# Shaping a nanobody interface against a bacterial lyase

A surface that mixes hydrophobic side chains with charges and exposed backbone poses a chemical problem. A binder gains by covering the nonpolar parts, but any polar group it buries loses contact with water and needs a new partner. The site considered here, on a bacterial lactoylglutathione lyase-like lyase, is such a surface, and the binder is a nanobody.

Target sequence: MENPSTLLVVHNLIVSRYFYVDILGLNIVEEHEDSLKLKSGSHNVFMFQGTMEATNYEHGYNSNSSLVLTVSNLDEKINELKSKGVVFVHKSPNENRWGRYAAFKDPSGIVNELMEFSPNK

Starting nanobody: QVQLQESGGGLVQAGGSLRLSCTYSGQTSGIFMMGWFRQAPGKERETVATIWLYGDITQYADAVKGRFTISRDNAKDTVYLEMNSLKPEDTAVYYCASFGRDSSGRYDANWGQGTQVTVSS

Computed backbone of the complex, before any changes:
């Protein structure tokens, strides 16, 4: 089992394309009427449009998995994305043993993260 | 180029209501999202609410959810922020912004000059 991918079921494929491509900067690999394949570095992200019920994401209720996007400077990226209208979950970044991170919402309510990994172990 | 004009700010007592308006004009065909942002003295600018022009998908910061409503009137090229149950911590300069693509297909963000909202206790 190698090279895991992420699959997202989104509320609106057109809106999610603007968010992940134009705001977040992921690259389009394939674009279809009912689906989208994006790439973040070597990681594939697949998207399908779901029903309103299937895309009713509530933070802390339905999902324990997040897409974690690695960034070189967390504070700069947070400021950039805030200036582009991205809604962050917390007032300030959090920290764990692997680094600093910030959670944000996509247009479907899916919570994802930016992470700056610590250079020291 | 997109031009933005905010109005509706002012002084209001806690528990009161205000409605902000943002009229947009110019090269508006590329806009995919609009939003309201705020900045209190000594704090960083934060997202308050966003509205996607495809499907009218809205997102809110947790601090304003249930109290503020973002809406759009396509006939008037205007986005509104209805603010109810106002608190002193809502005191800030409120900015309207538009996010889209310019005529060359490049990402384009435009900001209004801001309108002061002051909530007295």
């Amino acid at each position: 089992m190698e090279n895991p991918s992420t699959l997202l079921v989104v509320h609106n494929l057109i809106v999610s394309r603007y968010f992940y491509v134009d705001i977040l900067g992921l690259n389009i690999v394939e674009e279809h009427e009912d689906s989208l394949k994006l790439k973040s570095g070597s990681h594939n992200v697949f998207m399908f449009q779901g029903t309103m019920e299937a895309t009713n994401y509530e933070h802390g209720y339905n999902s324990n998995s997040s897409l974690v996007l690695t960034v070189s400077n967390l504070d700069e990226k947070i400021n950039e994305l805030k200036s582009k209208g991205v809604v962050f979950v917390h007032k300030s970044p959090n920290e764990n043993r692997w680094g600093r991170y910030a959670a944000f919402k996509d247009p479907s309510g899916i919570v994802n993260e930016l992470m700056e990994f610590s250079p020291n172990k | 180029q997109v031009q933005l004009q905010e109005s509706g700010g002012g002084l209001v007592q806690a528990g009161g209501s205000l409605r902000l308006s943002c009229t947009y004009s110019g090269q508006t065909s590329g806009i995919f999202m609009m939003g309201w942002f705020r900045q209190a003295p000594g704090k960083e600018r934060e997202t308050v609410a966003t509205i996607w022009l495809y499907g009218d998908i809205t997102q809110y910061a947790d601090a304003v959810k249930g109290r503020f409503t973002i809406s759009r009137d396509n006939a008037k090229d205007t986005v509104y922020l209805e603010m109810n149950s106002l608190k002193p911590e809502d005191t800030a300069v409120y900015y309207c912004a538009s996010f889209g693509r310019d005529s060359s297909g490049r990402y384009d963000a435009n900001w209004g000059q801001g309108t002061q909202v002051t909530v007295s206790s």

Residues are numbered sequentially along each chain, not by an antibody convention. All structures and effects on binding described here come from computation rather than experiment.

One part of the site is a helical face bearing target Ile14, Val15, Tyr18, Phe19, Asp22 and Ile23, initially met by binder Phe32, Trp52, Tyr54, Ile57 and Arg101. The other is the end of a second helix, where target Ser83 and Lys84 lead into a loop at Gly85. Binder Thr50, Phe99 and Tyr107 gather there with several framework residues.

## CDR3 and CDR1 at the helix end

The first variant combines Phe99 to Gly with Tyr107 to His in the binder's CDR3, and it is expected to reduce affinity. In the starting design, Phe99 rests against target Ser83 and Lys84, and Tyr107 also lies against Lys84. The variant yields no reliable bound structure. Glycine removes a ring and loosens the loop, while histidine is smaller than tyrosine, so lost packing is a plausible cause, though neither substitution can be singled out.

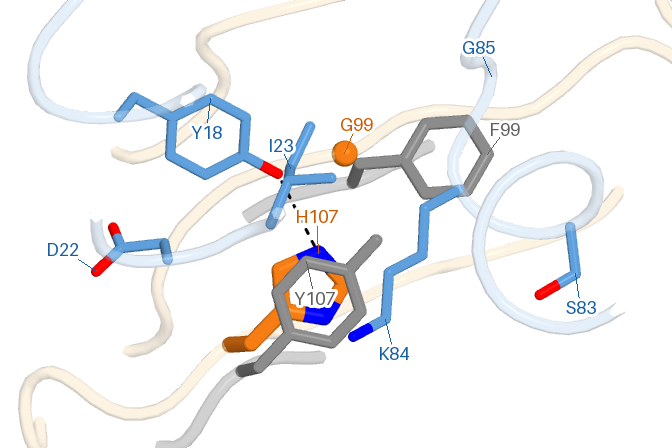
Binder Phe99 to Gly and Tyr107 to His near target Ser83, Lys84 and Gly85, with old side chains in gray, new ones in orange and target residues in blue. In every panel, a dashed line is a polar contact in that particular model; the text counts only contacts that most of the models share.

Changing Met33 to Lys in CDR1 of the starting design is expected to reduce affinity sharply. The methionine only grazes target Ile23, Lys84 and Gly85, and the lysine variant cannot be placed on the target with confidence. A partly buried charge without a good partner could be responsible. The starting design remains the best design so far.

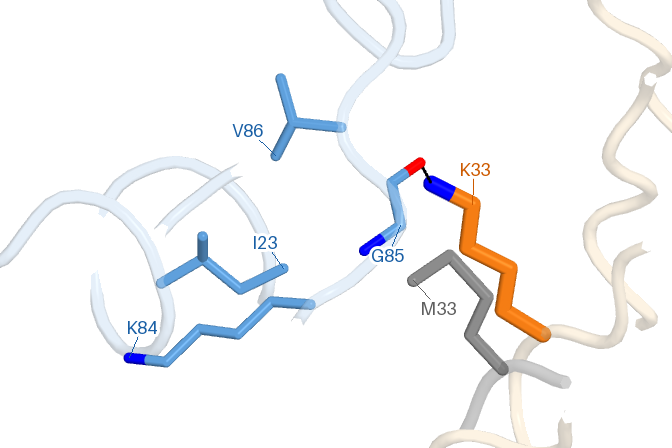
Binder Met33 to Lys beside target Ile23, Lys84, Gly85 and Val86.

## Along the helical face and around Lys84 and Gly85

Together, Tyr54 to Pro in CDR2 and Tyr107 to Phe in CDR3 are expected to enhance affinity. Binder Tyr54 contacts target Ile14 and Tyr18, whereas proline sits against Ile14 and Val15. Its compact ring may suit these branched hydrocarbons and may also stiffen the loop. Binder Phe107 keeps the contact with target Lys84 without a hydroxyl group. The credit cannot be divided, and both substitutions are carried forward.

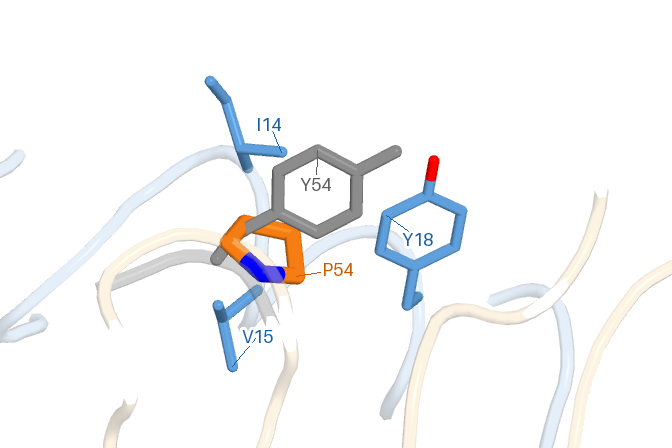
Binder Tyr54 to Pro beside target Ile14, Val15 and Tyr18.

The next variant adds Thr50 to Asn in CDR2, which is also expected to enhance affinity. Threonine simply lies against target Gly85, but asparagine forms a hydrogen bond to its backbone. Glycine has no side chain to shield its peptide groups, and the longer amide appears well placed to reach them. Asn50 joins the best design so far.

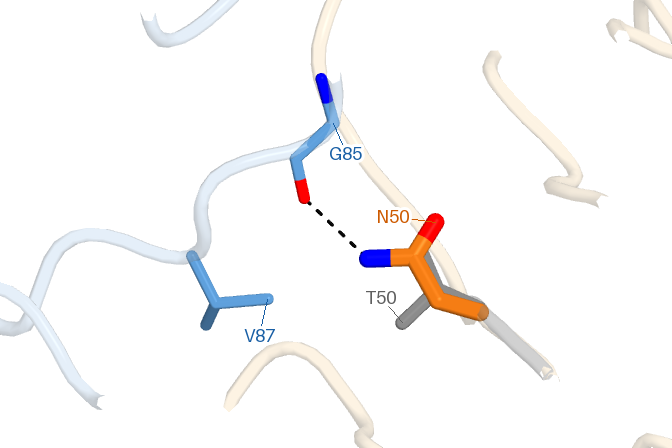
Binder Thr50 to Asn beside target Gly85 and Val87.

## Between Asp22 and the helix end

When CDR3 receives Phe99 to Gln and Arg101 to Ile, a large reduction in affinity is expected. Gln99 still touches target Lys84 and gains a hydrogen bond to its backbone. Ile101 contacts target Tyr18 and Asp22 but cannot reproduce arginine's salt bridge to Asp22. Binder Pro54 also loses a contact with Tyr18 that it makes in the best design so far. The missing ring, the missing charge or both may outweigh the new bond, and the pair is discarded.

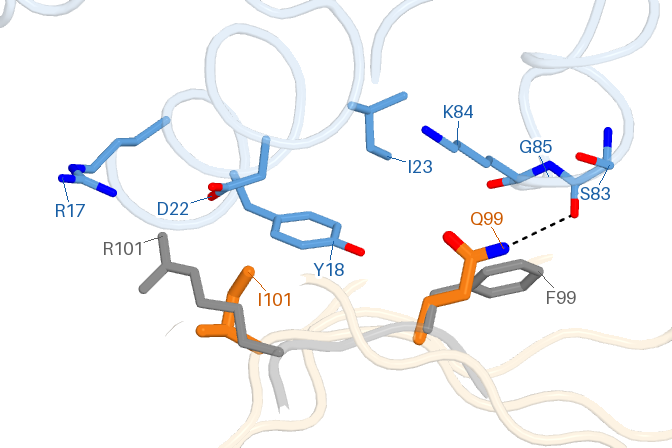
Binder Phe99 to Gln and Arg101 to Ile near target Arg17, Tyr18, Asp22 and Lys84.

Pairing Met33 to Leu with the reversal Asn50 to Thr is expected to reduce affinity. Leucine, like methionine, only brushes target Ile23, Lys84 and Gly85. Threonine trades the hydrogen bond to Gly85 for simple contact, and binder Phe99 now touches that glycine too. The lost bond is the likelier cause, given the earlier result at position 50. Neither substitution is kept.

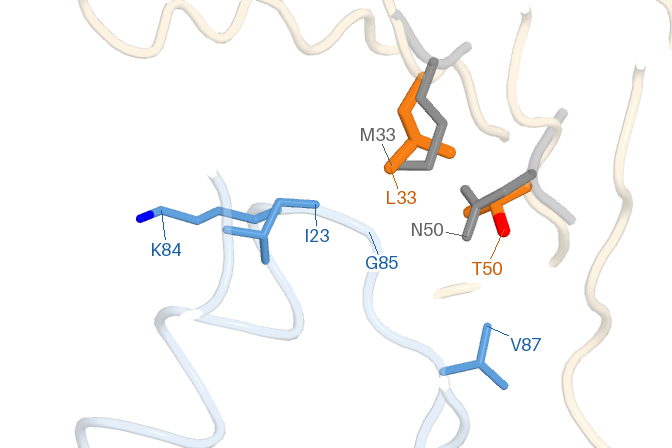
Binder Met33 to Leu and Asn50 to Thr near target Ile23, Lys84, Gly85 and Val87.

Phe32 to Tyr, in CDR1, leaves the expected affinity essentially unchanged. Phenylalanine lies against target Tyr18, Asp22 and Ile23. Tyrosine adds a hydrogen bond to Asp22 but gives up Ile23, while binder Trp52 and Pro54 both lose touch with Tyr18. The polar gain and the packing losses may cancel, and Phe32 stays.

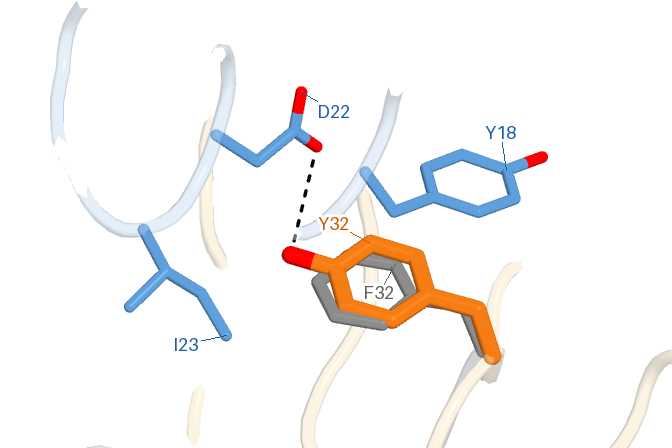
Binder Phe32 to Tyr beside target Tyr18, Asp22 and Ile23.

## CDR1 opposite Lys84

Met33 to Lys, now made in a binder carrying Asn50, Pro54 and Phe107, is expected to enhance affinity. In place of methionine's glancing contacts, lysine forms a hydrogen bond to the backbone of target Lys84. Carbonyl groups at the C-terminal end of a helix often lack partners within it, which makes them natural acceptors for an ammonium group. Lys33 is carried forward.

The same substitution is strongly unfavorable in the starting design, so its value depends on its surroundings. Asn50, bonded to the adjacent target Gly85, may hold the backbone where lysine can reach it, but no variant separates that effect from those of Pro54 and Phe107.

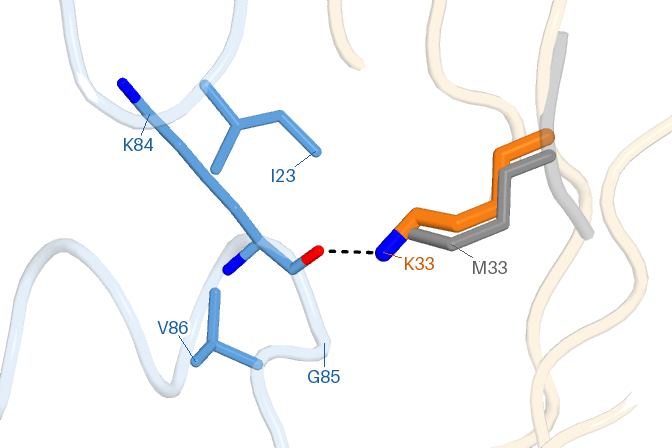
Binder Met33 to Lys with target Ile23, Lys84, Gly85 and Val86.

Exchanging Lys33 to Arg is expected to reduce affinity greatly. Where lysine bonds to the backbone of target Lys84, arginine gives no dependable model of the complex. Positive charge alone is evidently insufficient, perhaps because the broad guanidinium group cannot fit where the small ammonium group does. Lysine is retained.

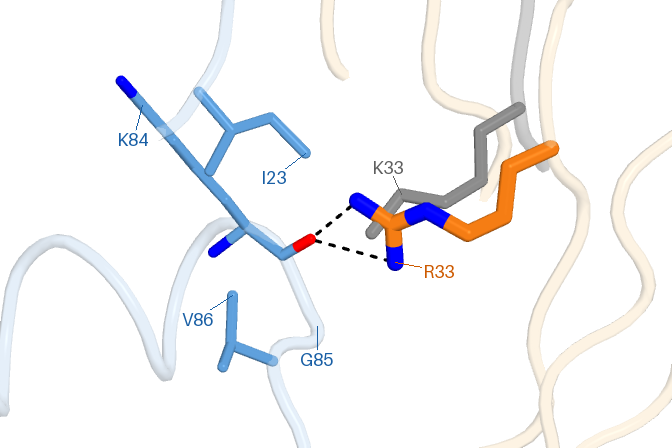
Binder Lys33 to Arg beside target Ile23, Lys84, Gly85 and Val86.

## CDR3 and its CDR1 neighbor

With Arg101 to Asn, affinity is expected to stay about the same. Arginine contacts target Tyr18 and forms a salt bridge with Asp22, but it also lies near the like charge of target Arg17. Asparagine replaces all this with a hydrogen bond to Asp22, so relief from repulsion may offset the lost attraction. Arg101 stays, although its salt bridge appears replaceable.

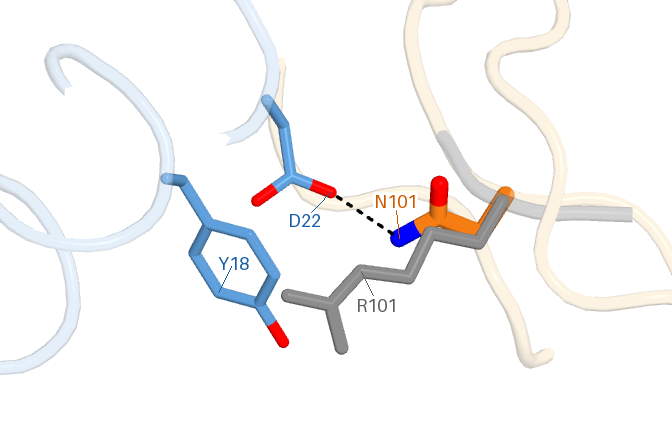
Binder Arg101 to Asn beside target Tyr18 and Asp22.

Enlarging Phe107 to Trp likewise has little effect on expected affinity. The indole keeps the contact with target Lys84 and also reaches Ile23. Meanwhile, binder Arg101 loses both its contact with target Tyr18 and its proximity to Arg17. There seems to be room for a larger ring but no net reward, and Phe107 remains.

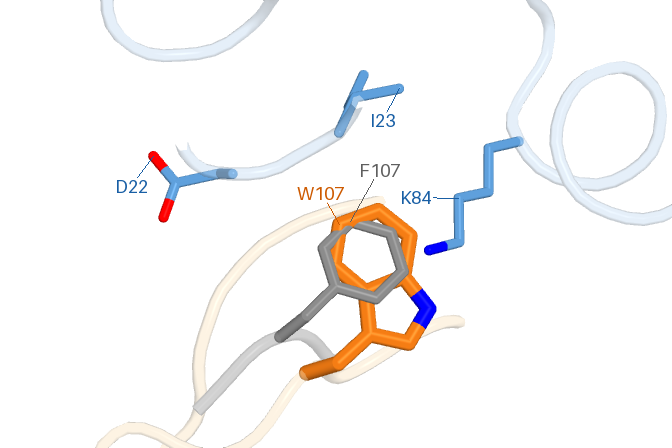
Binder Phe107 to Trp beside target Asp22, Ile23 and Lys84.

A variant with Lys33 to Thr and Phe99 to Asn is expected to reduce affinity severely. Both original residues engage target Lys84, one by a backbone hydrogen bond and the other by packing, and no trustworthy bound arrangement emerges without them. Threonine is probably too short to make the bond, and asparagine offers little nonpolar surface. Either could account for the result, and both are dropped.

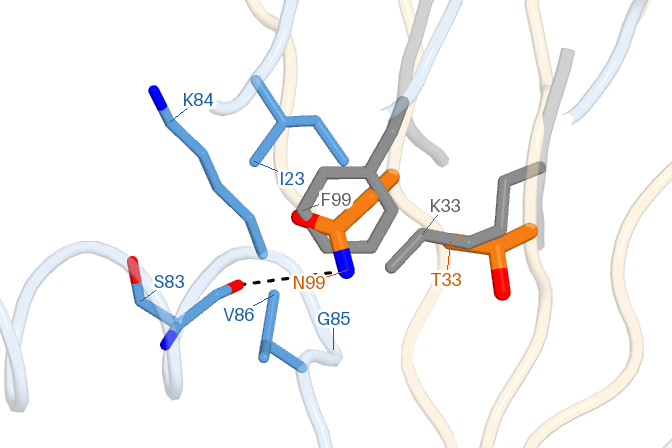
Binder Lys33 to Thr and Phe99 to Asn near target Ile23, Ser83, Lys84 and Gly85.

For Lys33 to Val with Phe107 to Ile, the expected loss of affinity is again large. The binding geometry is too uncertain to show new contacts. Valine's side chain cannot hydrogen bond to target Lys84, and isoleucine may cover that residue less well than a flat ring does. Their separate effects are unknown, and the best design so far is unchanged.

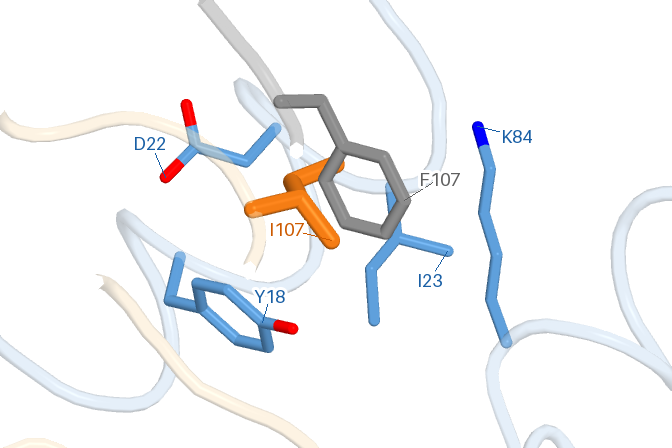
Binder Phe107 to Ile near target Tyr18, Asp22, Ile23 and Lys84.

## CDR2 at Gly85 and the helical face

Made alone, Asn50 to Thr is expected to reduce affinity sharply. The hydrogen bond from position 50 to the backbone of target Gly85 gives way to plain contact. Binder Lys33 gains a bond to that backbone, yet this does not compensate. The variant isolates position 50 and supports the inference that asparagine's own bond matters, so Asn50 is kept.

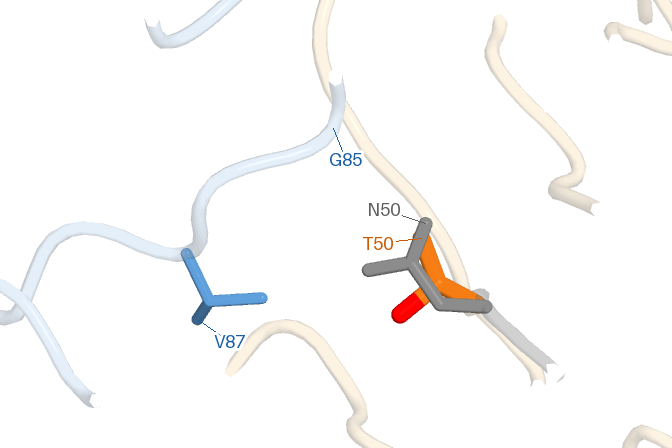
Binder Asn50 to Thr beside target Gly85 and Val87.

Trp52 to Tyr in CDR2, accompanied by Ala109 to Ser in CDR3, is expected to leave affinity much as it is. Tryptophan spans target Val15, Tyr18, Phe19, Ile23 and Pro107, whereas tyrosine reaches only Val15 and Pro107. Neither residue at binder position 109 makes a lasting contact with the target. The contacts do not explain why the lost packing costs so little. The variant is not adopted.

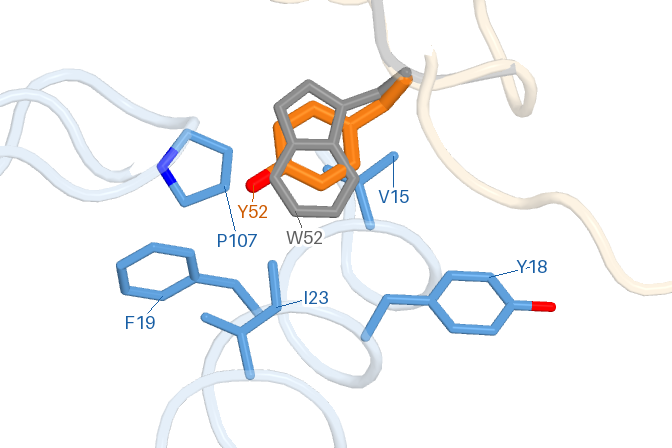
Binder Trp52 to Tyr among target Val15, Tyr18, Phe19, Ile23 and Pro107.

## The interface as a whole

The best design overall carries Met33 to Lys, Thr50 to Asn, Tyr54 to Pro and Tyr107 to Phe. Its interface is modelled with confidence, and its affinity is expected to be greatly enhanced over that of the starting nanobody.

Final nanobody: QVQLQESGGGLVQAGGSLRLSCTYSGQTSGIFKMGWFRQAPGKERETVANIWLPGDITQYADAVKGRFTISRDNAKDTVYLEMNSLKPEDTAVYYCASFGRDSSGRFDANWGQGTQVTVSS

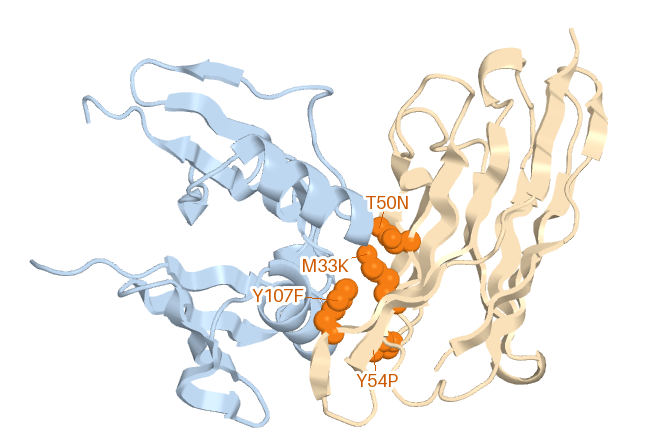
The final complex, with the target in pale blue, the binder in pale orange and the side chains that differ from the start as orange spheres.

At the helix end, the predictions favor polar side chains that reach the target's backbone: binder Asn50 for target Gly85 and, with the other retained substitutions in place, binder Lys33 for target Lys84. They also favor aromatic cover for Lys84, from Phe at binder position 99 and Phe or Trp at 107, although those rings are removed only in paired substitutions.

On the helical face, the favored design packs with binder Phe32, Trp52, Pro54 and Ile57, and tyrosine appears tolerable at 32 or 52. Binder position 101 does about equally well with Arg or Asn, each a polar partner for target Asp22.

The predictions argue against Thr at 50, Arg at 33, and combinations that shorten Lys33 or strip the CDR3 rings from around Lys84. They give no automatic reward for an added hydrogen bond or a larger ring, and they suggest that a substitution rejected in one background deserves another test once the interface around it has changed.